# Editing a helical minibinder against an EthD domain protein

A lone arginine stands among the largely nonpolar residues of a site on our target, an EthD domain-containing protein from Sphingomonas. Facing it is a minibinder of 82 residues.

Target sequence: MIVVSVMYGPDARFDEDYYLATHMPLVRERWHGLLSDARVLKGLPAPDGAKPAYQIMAELTFPSPAELQQAMGGPHAAEIMADIANFTDARPVMQVSSLID

Starting design: QEEEAERYFLEWALELYMEFMEFFRNFMEQMIEEFGEDDEEARREYEQELEEIENKLEELEEEMEEMEEEEEEEEEEERRRQ

This is the structural model for those sequences.
């Protein structure tokens, strides 16, 4: 399992309604058959009220590097990346991880 | 409805796309190094994925160069009109 983490810092404007109602449904639809899971996490403040490191994190799970390559090398990746400007002015931090358990 | 804003938006998206693909390339190189020695079939699959990533990066670089050339041509035309 390969997990792509897409994380948005706490100080940027972020349109959660658009992200959940439009952007993430677009991602799930365009990469249908490639994703094994897609989850969205909302960062919570620390007990002392400090902002979380990331206000929103997406975890996109692919069965193998082959599905990830088909998604990122395929015809929909540019559309999905371009849609980011519709809900935030933040440049996301992205990381690719292997599931190790 | 500014065409300049729309073009800048596309450039931003291409830059993000290229950044991810470069990260993905580095990840696949690491996969080949860590796992390819023990499984020759997996190594060949990873090398095929790496080649496809590199081809996509070349495509994105060409698109970025084309956008930069169009921007330079528009700036020259504006200077000539002034």
């Amino acid at each position: 399992m390969i997990v792509v983490s897409v994380m948005y810092g706490p100080d940027a404007r972020f349109d959660e309604d658009y992200y959940l109602a439009t952007h993430m449904p677009l991602v799930r639809e365009r990469w249908h058959g490639l994703l094994s899971d897609a989850r969205v996490l909302k960062g919570l403040p620390a007990p002392d009220g400090a902002k979380p490191a990331y206000q929103i994190m997406a975890e996109l799970t692919f069965p193998s590097p082959a599905e990830l390559q088909q998604a990122m090398g395929g015809p929909h990746a540019a559309e999905i990346m371009a849609d980011i400007a519709n809900f935030t002015d933040a440049r996301p931090v992205m990381q690719v991880s292997s599931l190790i358990d | 409805q500014e065409e300049e804003a729309e073009r800048y938006f596309l450039e931003w998206a291409l830059e993000l796309y290229m950044e991810f693909m470069e990260f993905f390339r580095n990840f696949m190189e690491q996969m080949i190094e860590e796992f390819g020695e023990d499984d020759e079939e997996a190594r060949r699959e990873y090398e095929q994925e790496l080649e496809e990533i590199e081809n996509k990066l070349e495509e994105l670089e060409e698109e970025m160069e084309e956008m930069e050339e169009e921007e330079e041509e528009e700036e020259e035309e504006e200077r000539r009109r002034q």

That arginine is the target's R91. The binder's first helix runs past it and across target M72, M81 and M94, while the second passes target A66, Q69 and G73. Every structure and binding outcome here is computed, not measured. We compare each variant with the current lead, initially the starting design.

## E15->N

Problem: Binder E15, in the first helix, only grazes target R91. Should we worry that E15->N might wreck binding?

Solution: No, predicted binding stays about the same, so the current lead stands. N15 hydrogen-bonds to R91, perhaps just making up for the lost charge attraction.

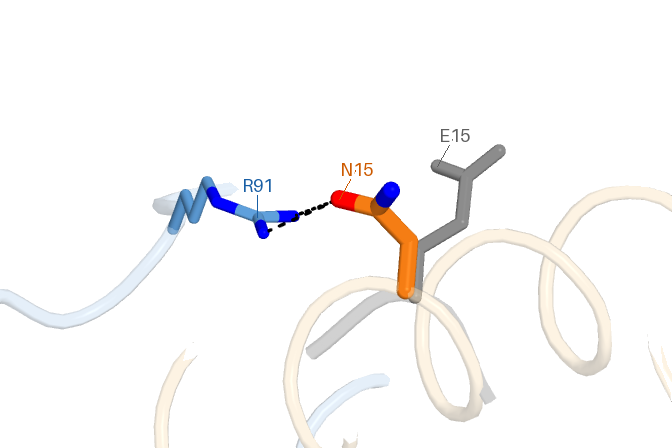
E15->N beside target R91, with the old side chain gray, the new one orange and the target blue. These views use one predicted model apiece and draw its polar contacts as dashes; the description keeps to bonds found in a majority of the models.

## Y17->W

Problem: Binder Y17, in the first helix, hydrogen-bonds to the target's M72 backbone and rests against M72, A77 and A78. What would you expect Y17->W to do to binding?

Solution: Probably nothing, the prediction says, and we keep tyrosine. Tryptophan makes the same contacts, plausibly because it too combines an aromatic face with a hydrogen-bond donor.

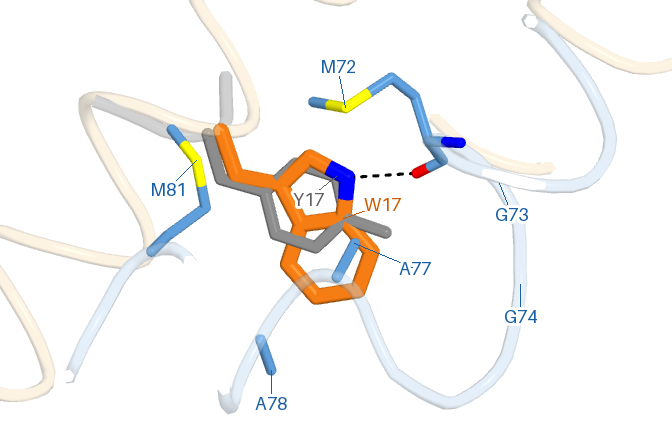
Y17->W near target M72, A77, A78 and M81.

## E49->H

Problem: Binder E49, in the second helix, lies against target A66 and Q69. Is E49->H likely to reinforce the interaction?

Solution: No, it is predicted to leave it as is, and E49 stays. Histidine covers the same residues, while binder F23 loses target V96. The negative charge seems dispensable in this pose.

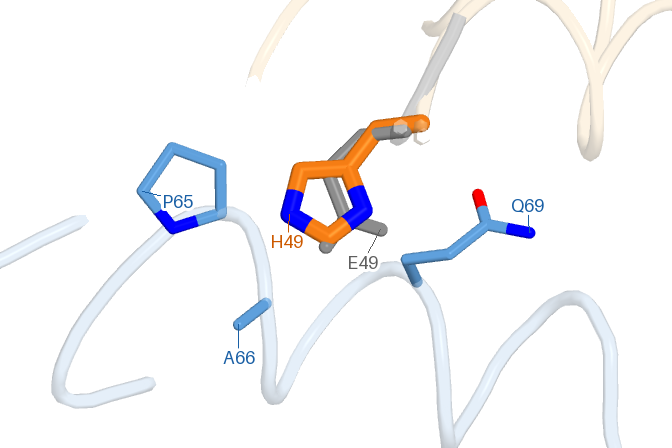
E49->H near target P65, A66 and Q69.

## E52->Q

Problem: One turn along, binder E52 also leans on target Q69. Would binding be better or worse after E52->Q?

Solution: Neither, it is predicted to be similar, so the edit is dropped. Glutamine keeps the contact and adds a hydrogen bond to Q69, which may merely replace bonds to water.

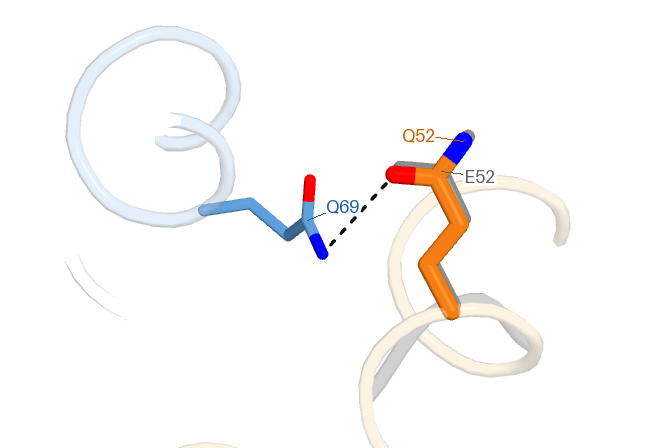
E52->Q beside target Q69.

## E15->S/F27->H

Problem: In the binder's first helix, E15 brushes target R91, and F27 covers target I2 and V96. How would you tag E15->S/F27->H: better, worse or tie?

Solution: Better, by prediction, and this becomes the current lead. S15 hydrogen-bonds to R91 through both backbone and side chain, while H27 finds no lasting partner. The pose shifts: binder W12 gains target A85, binder Y17 gains target M81, binder L16 trades target M81 and M94 for I84, and binder F20 loses target V4. The small serine may let R91 approach the helix, but we cannot credit either edit alone.

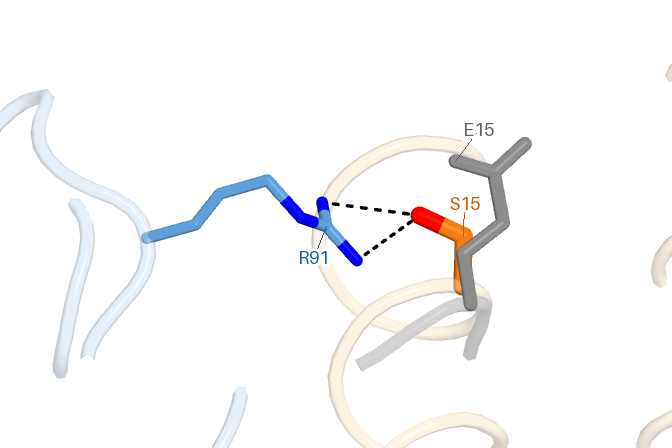
E15->S beside target R91.

## M28->F

Problem: Binder M28, in the first helix, now rests on target Q69. What affinity change do you expect from M28->F?

Solution: A predicted increase, and F28 joins the current lead. It still meets Q69, so a new partner does not explain the gain. Perhaps a rigid ring fits more snugly than flexible methionine.

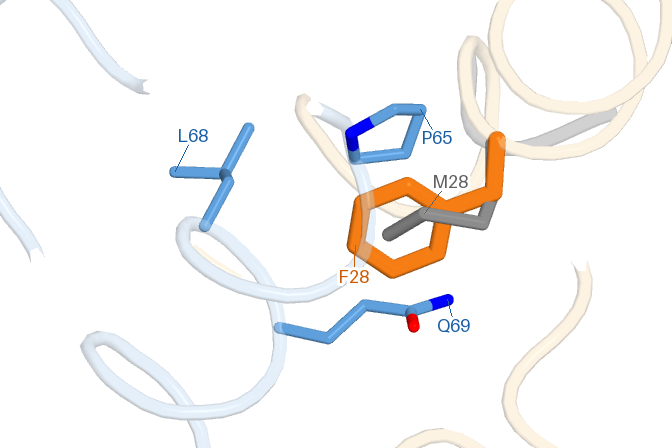
M28->F near target P65, L68 and Q69.

## E49->N

Problem: Binder E49 now only skims target G73. Should we be nervous about E49->N?

Solution: Yes, binding is predicted to worsen, and we keep E49. Yet N49 hydrogen-bonds to the G73 backbone, binder D39 bonds to target Q70, and binder Y46 reaches G73. These added contacts leave the decline unexplained.

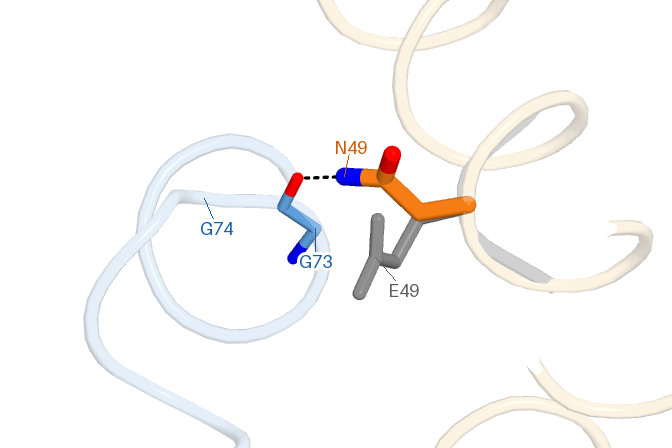
E49->N near target G73 and G74.

## F28->Y

Problem: Binder F28 sits against target Q69. What, if anything, would F28->Y do to binding strength?

Solution: Probably weaken it greatly, by prediction, so F28 stays. No reliable pose emerges. Since tyrosine adds only a hydroxyl, we might infer that this spot lacks room or a partner for one.

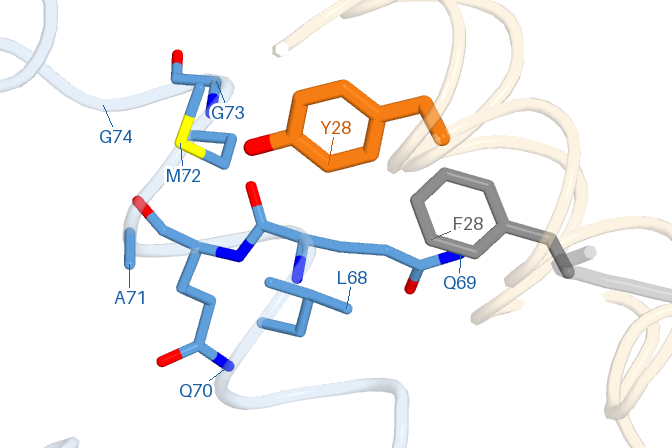
F28->Y laid onto the earlier pose, near target L68, Q69, M72 and G73.

## F20->Y

Problem: Binder F20, midway along the first helix, nestles among target M72, M81, P92 and M94. Is F20->Y likely to reinforce the interaction?

Solution: No, it is predicted to undermine it severely, and the current lead holds. The variant cannot be placed with confidence. Burying a hydroxyl among nonpolar side chains probably costs hydrogen bonds to water that nothing repays.

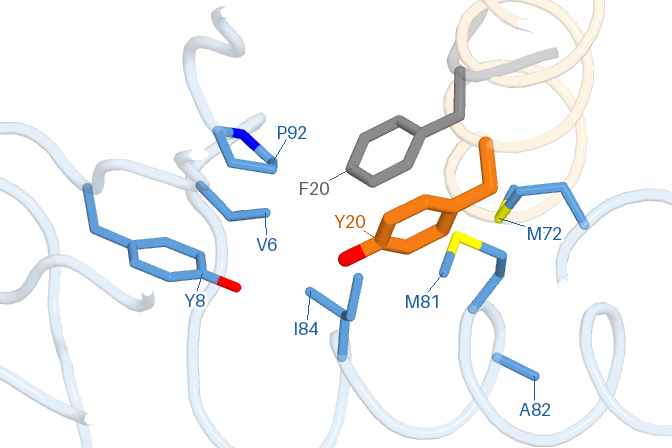
F20->Y laid onto the earlier pose, near target V6, Y8, M72, M81 and P92.

## E19->P/A42->Y

Problem: Binder E19, in the first helix, forms a salt bridge with target R91, and binder A42, in the second, touches target Q69. Is binding better or worse after E19->P/A42->Y?

Solution: Far worse, as computed, with no dependable pose, so neither edit is kept. Proline removes the charge and tends to break helices, while tyrosine could crowd the interface. Either or both may be responsible.

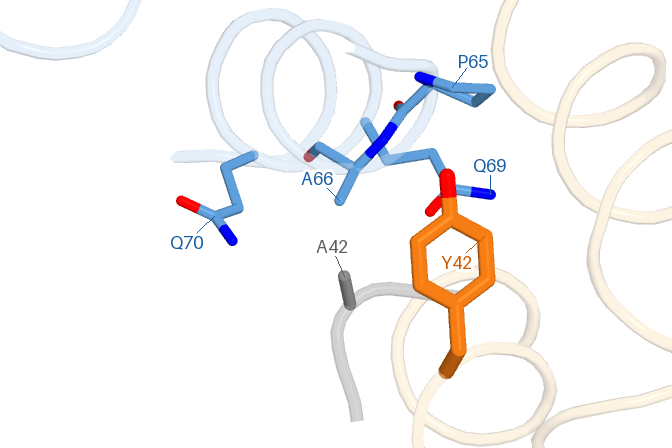
A42->Y laid onto the earlier pose, near target P65, A66, Q69 and Q70.

## F28->N/E37->A

Problem: Binder F28 contacts target Q69, while E37, in the binder's loop, has no regular target partner. Is F28->N/E37->A better, worse or a tie?

Solution: Worse, by a wide predicted margin, and we discard it. The pose is uncertain. Replacing the ring with a small polar amide is the natural suspect, though the loop edit may contribute.

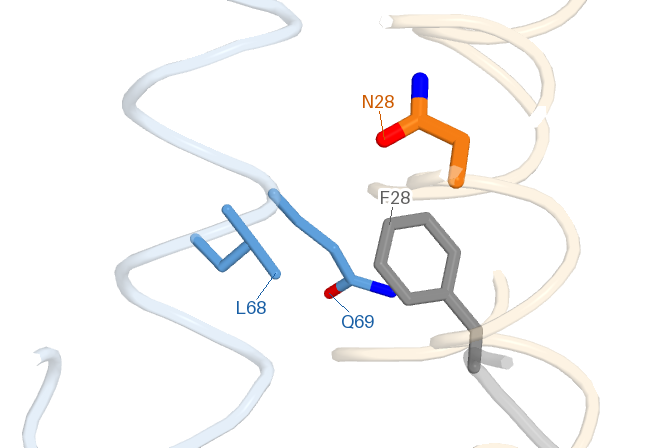
F28->N laid onto the earlier pose, near target L68 and Q69.

## F20->Q

Problem: Return to binder F20, surrounded by target M72, M81, P92 and M94. What is the expected affinity change for F20->Q?

Solution: A large predicted decrease, so F20 remains. Glutamine reaches the methionines but not P92. Binder E34 also loses its hydrogen bond to target S98, and binder F35 leaves target M1. As with tyrosine, a polar group seems unwelcome in this pocket.

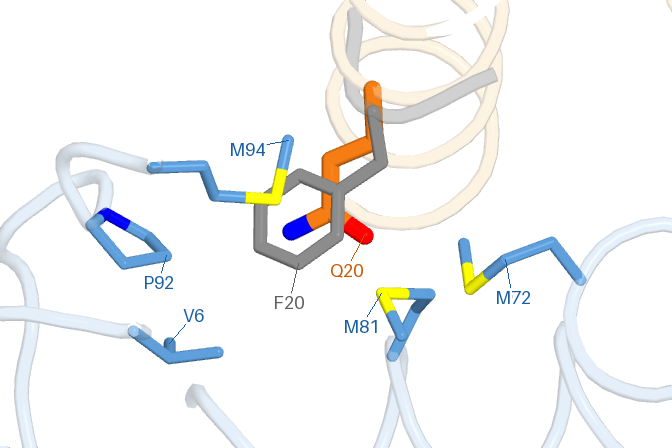
F20->Q among target V6, M72, M81, P92 and M94.

## F24->R

Problem: Binder F24, in the first helix, presses into target V4, L68, M72, M94 and V96. Should we fear for binding with F24->R?

Solution: Yes, it is predicted to worsen sharply, and we retain F24. There is no trustworthy pose to inspect, but burying a charge in such an oily patch is probably costly.

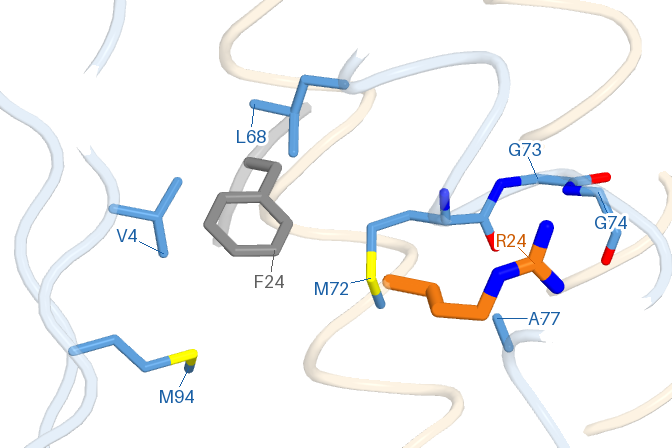
F24->R laid onto the earlier pose, near target V4, L68, M72 and M94.

## E52->L

Problem: In the current lead, binder E52 no longer holds a consistent target contact. What would you expect E52->L to do to binding?

Solution: Probably strengthen it, the prediction says, and L52 enters the current lead. Leucine settles against target Q69. Binder F28 moves from Q69 to target P65, which binder E45 and Y46 also gain, while binder M31 releases target I2 and P65. A nonpolar side chain may cover Q69's methylene groups better than glutamate or glutamine, although glutamine was tried in the original pose.

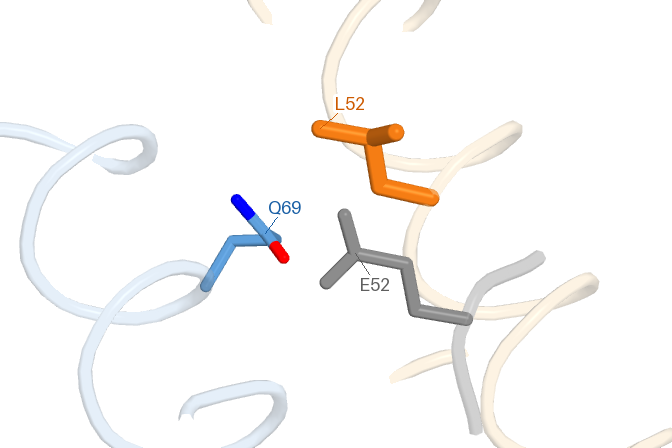
E52->L beside target Q69, with the old binder laid onto the new pose.

## A13->G/F24->I

Problem: In the binder's first helix, A13 touches target A82, and F24 spans target V4, L68, M72, M94 and V96. Is A13->G/F24->I likely to reinforce the interaction?

Solution: No, it is predicted to undermine it, and neither edit carries forward. G13 just grazes target M81, and I24 keeps only L68 and M72. Binder W12 and F20 gain target R91 and V6 respectively, but binder L16 loses target I84, and binder F23 loses target Q95 and V96. Isoleucine may underfill the patch and glycine may loosen the helix, effects we cannot separate.

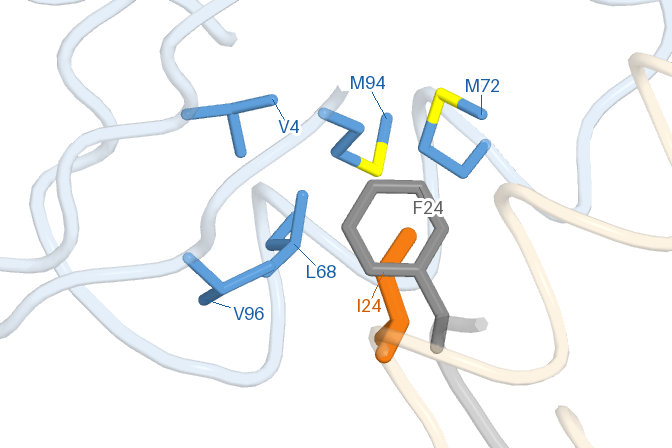
F24->I among target V4, L68, M72, M94 and V96.

## E19->D/E49->N

Problem: Binder E19 pairs with target R91, while binder E49 now lies on target A66 and Q69, hydrogen-bonding to the latter. Would binding be better or worse after E19->D/E49->N?

Solution: Much worse, by prediction, so the current lead stands. D19 keeps the salt bridge, but N49 merely brushes target G73 and G74, and binder K56 loses G73. Shorter reach at 49 may matter, and E49->N also fares worse alone in an earlier design, but D19 could share the blame.

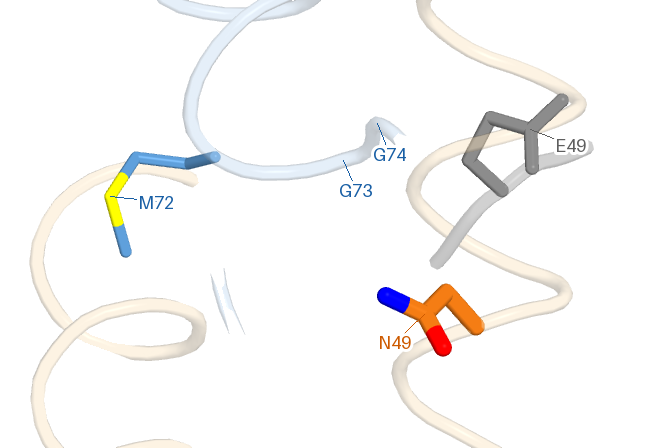
E49->N near target M72, G73 and G74, with the old binder laid onto the new pose.

## What does this target want?

The best design carries E15->S/F27->H/M28->F/E52->L. It has a confidently modelled interface and is predicted to bind far better than the start.

Final design: QEEEAERYFLEWALSLYMEFMEFFRNHFEQMIEEFGEDDEEARREYEQELELIENKLEELEEEMEEMEEEEEEEEEEERRRQ

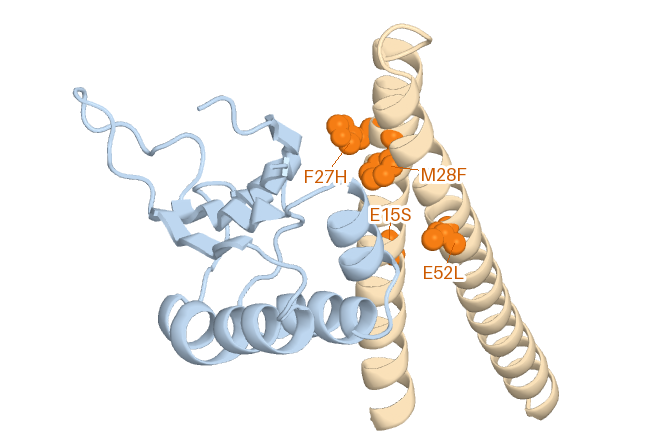
The final complex, with the target pale blue, the binder pale orange and the side chains changed from the start as orange spheres.

The predictions favor a nonpolar, aromatic face on the binder's first helix. F20 fills the pocket of target M72, M81, P92 and M94, F24 covers the patch around target V4, L68 and V96, and F28 meets target P65 and L68. At binder position 17, tyrosine and tryptophan appear equally able to pack and bond to the target's M72 backbone.

Around this core, they favor binder S15 and E19 as polar partners for target R91, though serine arrives only together with binder H27, which finally rests on target V96. On the second helix, they favor L52 and E49 against target Q69.

They disfavor polar or charged groups at binder positions 20, 24 and 28, even a single hydroxyl at 20 or 28, and asparagine at 49. Proline or glycine in the first helix is suspect, though each is tested only in a pair. Finally, an extra hydrogen bond at the rim does not by itself promise better predicted binding.